# Side-chain replacements in a minibinder for a DUF2288 protein

The target was a DUF2288 domain-containing protein from Cyanophyceae, possibly represented here by a single domain. Its site combined several helical stretches, hydrophobic strand residues and an adjoining loop.

Target sequence: MDSEPSNSNFPADDSSSGNLRSSLTESIDLAEWDWLKPHIGRDAVIVVTPDLDLAEVGEALASDNTAVVQRWIDEQAITKPTQAELAEWDRSGDVRFQAMIVAPFVLVKLITG

Starting minibinder, 66 residues: SKELLKIAIRQMKLFGEEITYFQNKVEEEAKKQEDPEELKSLIKALPFLIKQFKKYANSIIKRLLQ

Computed backbone of the complex, before any changes:
């Protein structure tokens, strides 16, 4: 029996909509660049700004919430990797990401600090 | 809960398509025999896809057993 992280601090009304969010949060994992790089060739990688929750973006994508996704694109809260970022990640061996897959997309958040 | 199951089934289908995509890319690179690091990288995409699919499926199974 794993000492599952307690969810007791969640609001009491954490019902059906929170279930997908919770499932997606469990899918978040640490990822290295070598793992991520093949998905770049498919144009599948989405970079998420530090202030935005990965599972929230995943939920919107999985639920086809095109309005909120478009807003995040317009705000540059989610972006495609730039060529400069790709070159830097190739050069640095120590880049770490939080990552999850919501097919066909790979969502990543650069870990800093 | 019915919406969660529908989303999960669609995701399982899409993961299968992603796995097929990478299997095809691995076959292409193996035929070329030009870049062993690219071939190794493409193969590494498969274990992570499978790991992510497994996590997703397990989360759904837990919910169905509640």
């Amino acid at each position: 029996m794993d000492s599952e992280p307690s969810n007791s601090n969640f609001p009491a009304d954490d019902s059906s909509s929170g279930n997908l969010r919770s499932s997606l949060t469990e899918s978040i994992d640490l990822a290295e660049w070598d793992w991520l790089k093949p998905h770049i060739g498919r144009d599948a990688v989405i970079v998420v700004t530090p202030d935005l929750d990965l599972a929230e973006v995943g939920e919107a994508l999985a639920s086809d919430n095109t309005a909120v996704v478009q807003r995040w694109i317009d705000e540059q809260a989610i972006t495609k990797p730039t060529q400069a970022e790709l070159a830097e990640w190739d050069r640095s061996g120590d880049v770490r990401f939080q990552a999850m897959i919501v097919a066909p997309f790979v969502l990543v958040k650069l870990i800093t600090g | 809960s019915k919406e969660l199951l529908k989303i999960a089934i669609r995701q399982m289908k899409l993961f299968g398509e992603e796995i097929t995509y990478f299997q095809n890319k691995v076959e292409e690179e193996a035929k070329k025999q030009e870049d062993p690091e690219e071939l190794k990288s493409l193969i590494k995409a498969l274990p992570f896809l499978i790991k992510q699919f497994k996590k997703y499926a397990n989360s759904i199974i837990k919910r169905l057993l509640q």

The binder met this site with two helices. Each variant was made from the best design so far, the template, and compared with it. All structures and binding effects came from computation, not measurement.

## F53K/K54Y

Phe53 and Lys54, on the binder's second helix, had no steady contact with the target. The F53K/K54Y variant was predicted to bind far less tightly than the template, and could not be placed reliably. Contacts did not explain this, though the pair may have disturbed the binder's own fold.

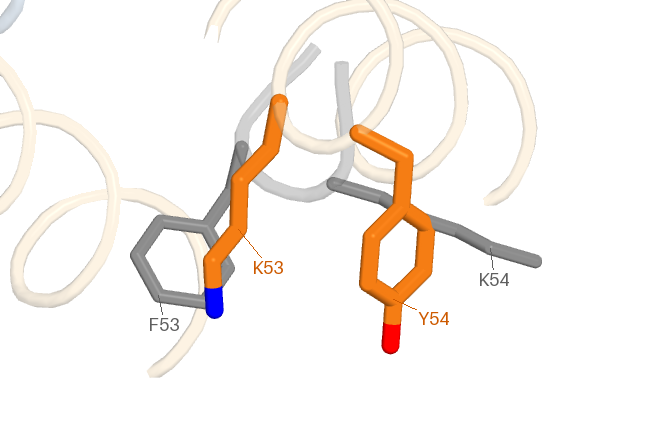
F53K/K54Y, with old side chains gray and new ones orange; target residues, blue elsewhere, are too distant to appear. In every panel, a dashed line is a polar contact in that particular model; the description keeps to bonds found in a majority of the models.

## K44H

Lys44, on the second helix, formed a salt bridge with target Asp34. I'd call K44H neutral for predicted binding. The histidine lay against target Trp35, so ring packing may have offset the lost charge pair. The template kept lysine.

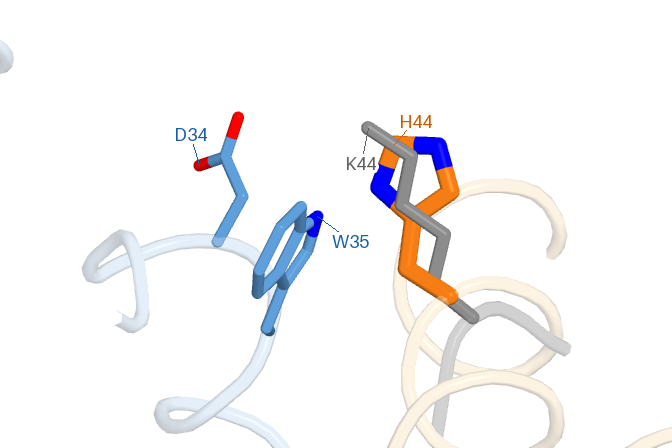
K44H beside target Asp34 and Trp35.

## F22I/L49Q

Phe22, on the first helix, rested against target Pro38, His39 and Arg42, while Leu49, on the second, touched target Ile101. Together the replacements seemed to hurt modelled binding, and no dependable pose emerged. Losing the ring or putting an amide against a hydrophobic residue could each have been responsible.

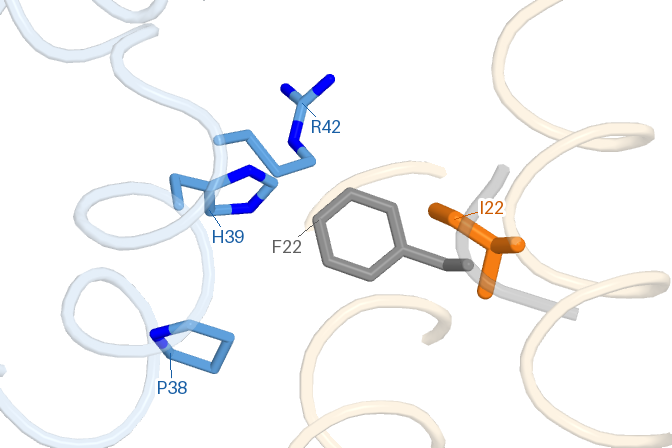
F22I with target Pro38, His39 and Arg42.

## S59A

Ser59, late in the second helix, touched and hydrogen-bonded to target Ser23. The variant was predicted to bind about as tightly as the template and was not adopted. Alanine made no steady contact, and binder Glu18 lost touch with target Pro104, suggesting that these interactions contributed little here.

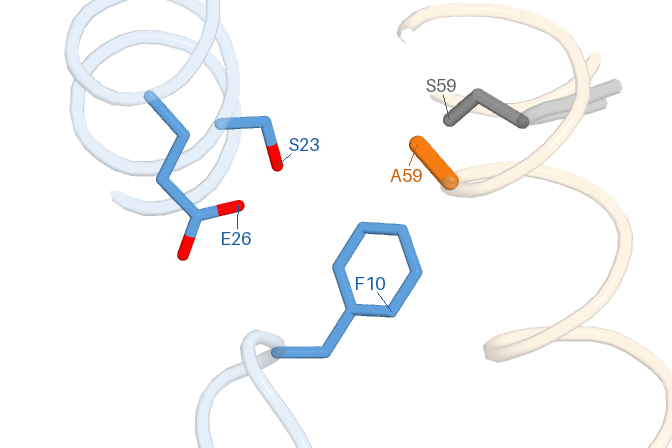
S59A with target Phe10, Ser23 and Glu26.

## K55N

Lys55, on the second helix, leaned on target Ser27 and paired with target Asp29. I'd describe K55N as making no real difference to computed binding, and lysine stayed. Asparagine only grazed target Glu26 and Ser27, so this salt bridge appeared dispensable, perhaps because binder Lys51 also reached Asp29.

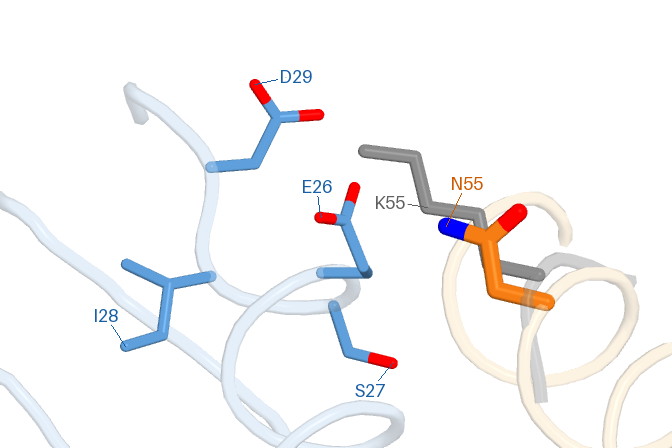
K55N alongside target Glu26, Ser27, Ile28 and Asp29.

## Y56F

Tyr56, on the second helix, sat against target Leu24. Removing its hydroxyl seemed to help predicted binding greatly, and this variant became the template. Phenylalanine kept the Leu24 contact, while binder Lys55 gained a hydrogen bond to the backbone of target Glu26. A plain ring probably suited this greasy patch because burying a hydroxyl without a partner is costly.

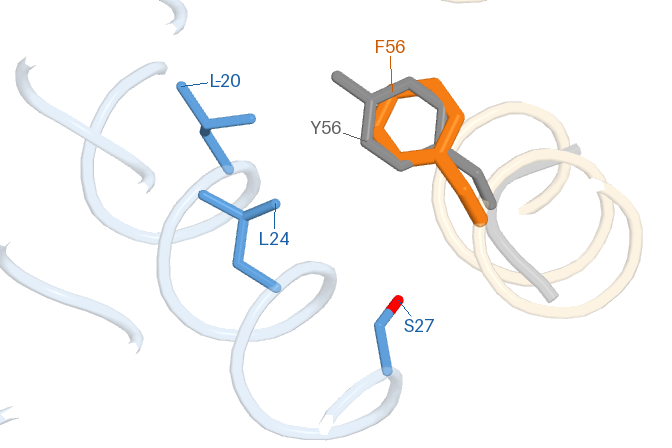
Y56F near target Leu20, Leu24 and Ser27.

## L49A

Binder Leu49 packed against Ile101 on a target strand. The complex with the L49A variant was predicted to be far weaker than with the template. Alanine scarcely reached Ile101, probably leaving a gap. Binder Ser41 gained a hydrogen bond to the backbone of target Asp34, but binder Glu18 and Phe48 lost target Pro104 and Leu36, respectively.

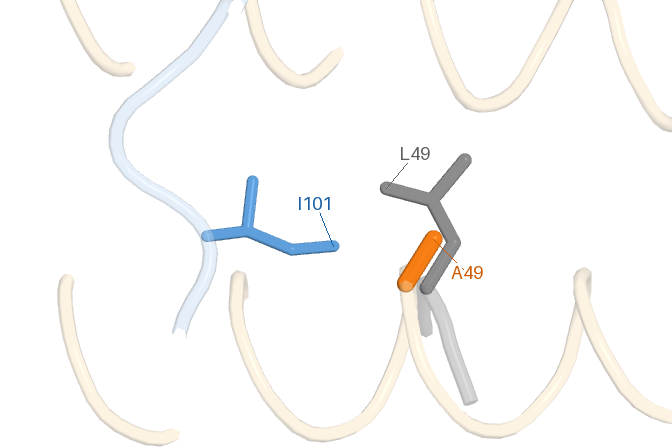
L49A opposite target Ile101.

## F48I/R63W

On the second helix, Phe48 touched target Ala31, Trp35, Leu36 and Ile101. Binder Arg63 touched target Asn19 and Ser22, hydrogen-bonded to Ser23 and formed a salt bridge with Glu26. I'd call F48I/R63W a heavy loser for predicted binding. The variant had no convincing placement. It gave up both a well-packed ring and a polar network, and their contributions could not be separated.

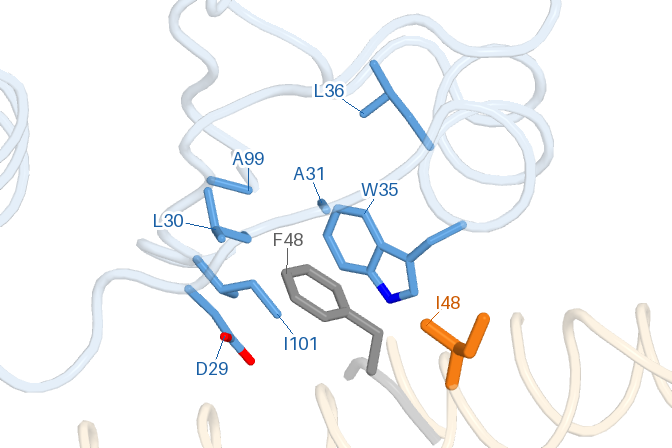
F48I among target residues including Ala31, Trp35, Leu36, Ala99 and Ile101.

## F22D

Binder Phe22 still covered target Pro38, His39 and Arg42. In the calculations, aspartate seemed to hurt binding badly, and the pose became uncertain. Although an acid could in principle pair with Arg42, this surface apparently needed the broad packing of a ring.

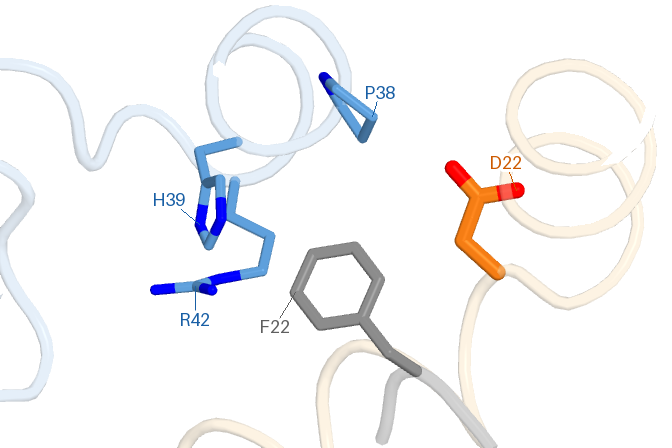
F22D, laid onto the template's pose, with target Pro38, His39 and Arg42.

## K51S/K55M

Both second-helix lysines formed salt bridges with target Asp29; Lys55 also touched target Ser27 and hydrogen-bonded to the backbone of Glu26 and Ile28. The variant was predicted to bind much less tightly than the template, with no well-defined pose. Since K55N had been tolerated on the earlier template, the likely cause was losing Lys51 or losing both charges at once.

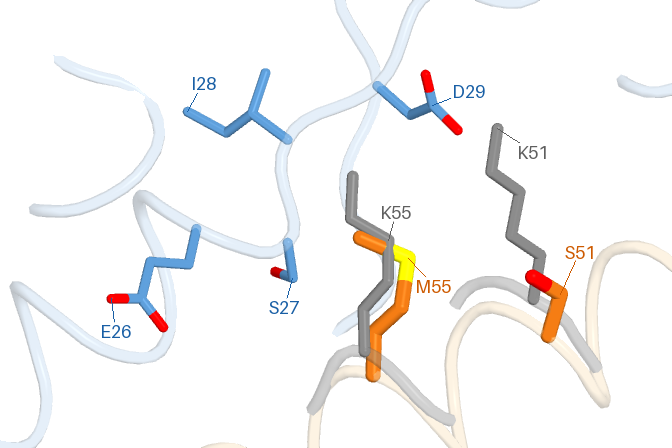
K51S/K55M beside target Glu26, Ser27, Ile28 and Asp29.

## Q11N

Gln11, on the first helix, touched target Val102 and hydrogen-bonded to the backbone of Ala103 in the adjoining loop. I'd count Q11N as a major loss for computed binding. No reliable complex emerged. Asparagine kept the amide but, being one methylene shorter, may have failed to reach that backbone.

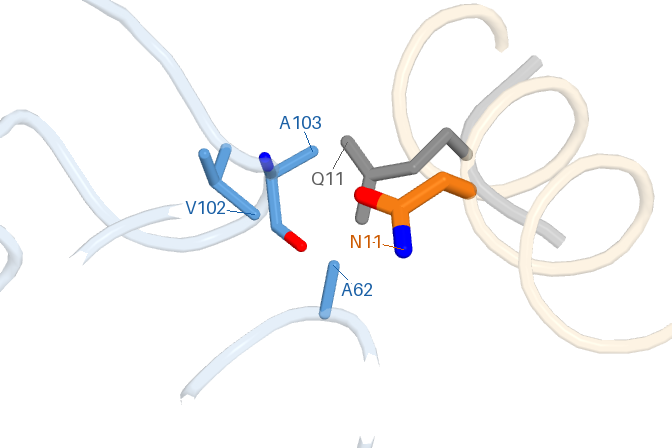
Q11N with target Ala62, Val102 and Ala103.

## F15W

Phe15, a turn further along the first helix, lay on target Ile101 and Ala103. Tryptophan seemed to damage predicted binding severely. It retained both contacts, and binder Arg63 gained a hydrogen bond to the backbone of target Asn19. However, binder Phe48 lost target Leu36 and binder Gln52 lost target Met100, suggesting that the larger ring unsettled neighboring packing.

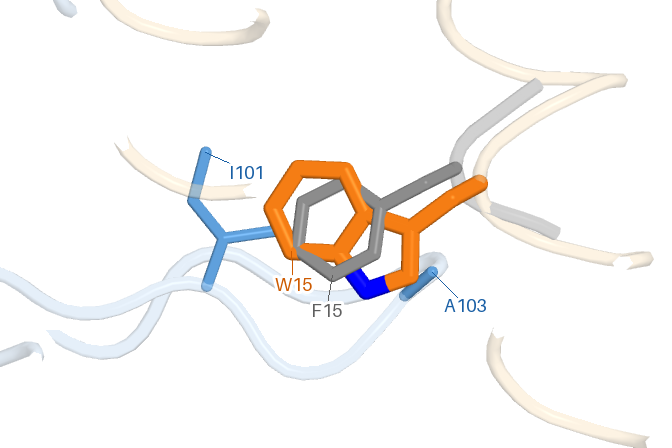
F15W against target Ile101 and Ala103.

## F15N

Here asparagine replaced the same ring over target Ile101 and Ala103. The modelled complex was far weaker than the template's, and its arrangement was uncertain. A small polar amide was probably a poor cover for two nonpolar side chains.

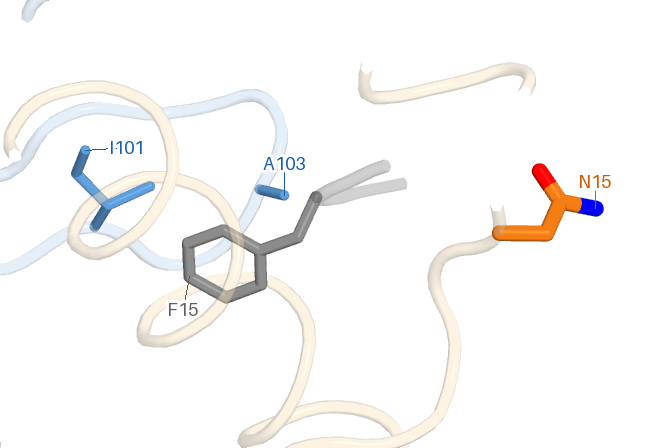
F15N, laid onto the template's pose, with target Ile101 and Ala103.

## F15M

Methionine offered a flexible, nonpolar alternative to binder Phe15 at target Ile101 and Ala103. I'd call F15M a loser by a wide margin for predicted binding. It touched only Ile101, and binder Phe48 again lost target Leu36. Taken together, the replacements here suggested that phenylalanine's size and shape mattered beyond hydrophobicity alone.

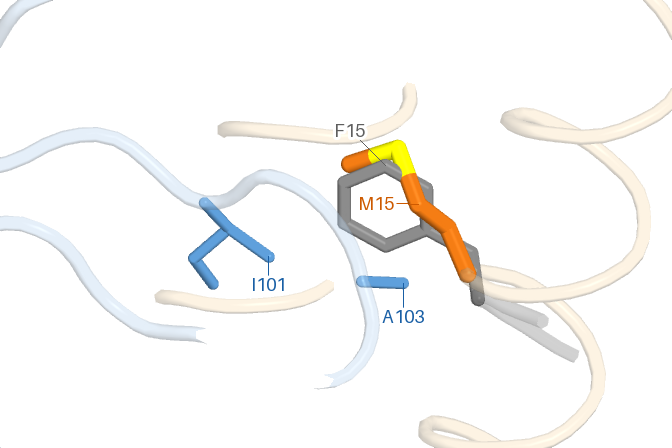
F15M beside target Ile101 and Ala103.

## L49V

Valine shortened binder Leu49, which rested on target Ile101. This seemed to help computed binding, and L49V joined Y56F in the template. Valine preserved the Ile101 contact that alanine had nearly lost, so its compact, branched side chain may have filled the space more comfortably than leucine.

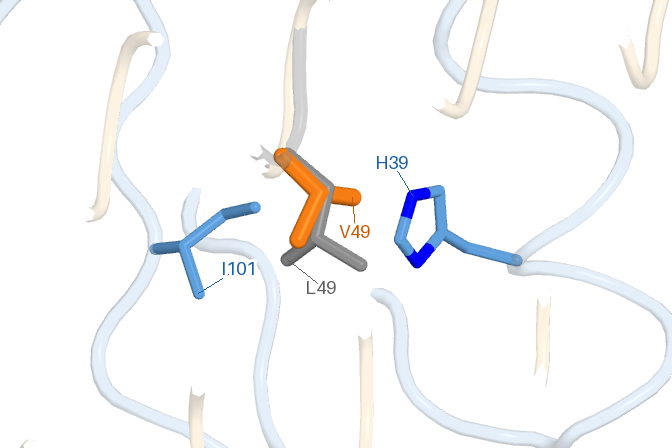
L49V with target His39 and Ile101.

## K44H on the Y56F/L49V template

Binder Lys44 now touched target Trp35 as well as pairing with Asp34. The K44H variant was predicted to bind less tightly than this template. Histidine kept only Trp35, and binder Phe15 lost target Ala103. Unlike in the earlier, neutral exchange, lysine already supplied the Trp35 contact, so histidine probably offered nothing in return for the salt bridge.

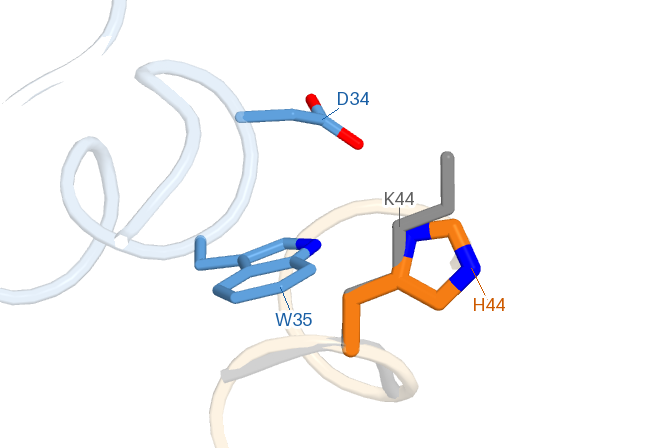
K44H with target Asp34 and Trp35.

## P47A/S59A

Pro47, within the second helix, had no steady target contact; binder Ser59 touched target Ser23 and hydrogen-bonded to it and to Glu26. I'd call P47A/S59A a winner for predicted binding, and both replacements were kept.

Ala47 made no steady contact either, while Ala59 nestled against target Ser23 and Glu26. Binder Lys62 gained a salt bridge to Glu26, and binder Glu18 and Lys51 gained packing against target Arg42 and Asp29, respectively. Binder Phe15 lost target Ala103, and binder Lys55 lost its bond to the Glu26 backbone. Removing proline may have regularized the helix, but S59A had been neutral only on an older template, so neither replacement could take sole credit.

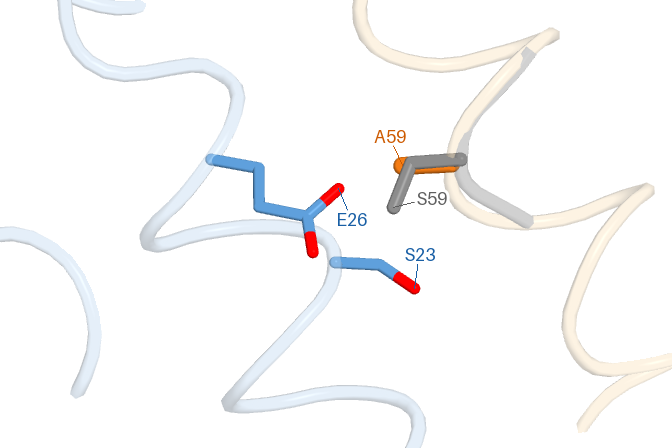
S59A next to target Ser23 and Glu26.

## The Y56F/L49V/P47A/S59A design

The best design overall carried these four replacements. It was predicted to bind far better than the start, with a confidently modelled interface.

Final sequence: SKELLKIAIRQMKLFGEEITYFQNKVEEEAKKQEDPEELKSLIKALAFVIKQFKKFANAIIKRLLQ

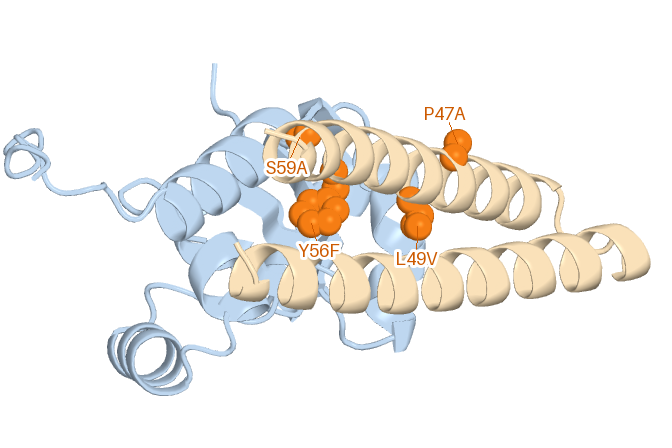
The whole final complex, with the target pale blue, the binder pale orange and side chains that differ from the start as orange spheres.

## What this target wanted from a binder

The predictions favored a closely fitted hydrophobic center around target Ile101, made of binder Phe15, Val49 and Phe48, although the last was changed only in a pair. On either side, they favored Phe22 over target Pro38, His39 and Arg42, and Phe56, free of a hydroxyl, against target Leu24.

Among polar residues, they favored the reach of binder Gln11 to the target Ala103 backbone, Lys44 beside target Asp34, and positive charge from Lys51 and Lys55 near target Asp29. Binder Gln52 bonded to the backbone of target Ser27 and Ile101, and binder Glu18 paired with target Arg42, but neither was varied. Alanines at binder positions 47 and 59 were favored together.

The binder changes to avoid, by these predictions, were resizing Phe15, putting polar groups on the hydrophobic contacts, shortening Gln11, trimming position 49 to alanine and removing both lysines facing Asp29. F53K/K54Y warned that even residues away from the interface could matter greatly.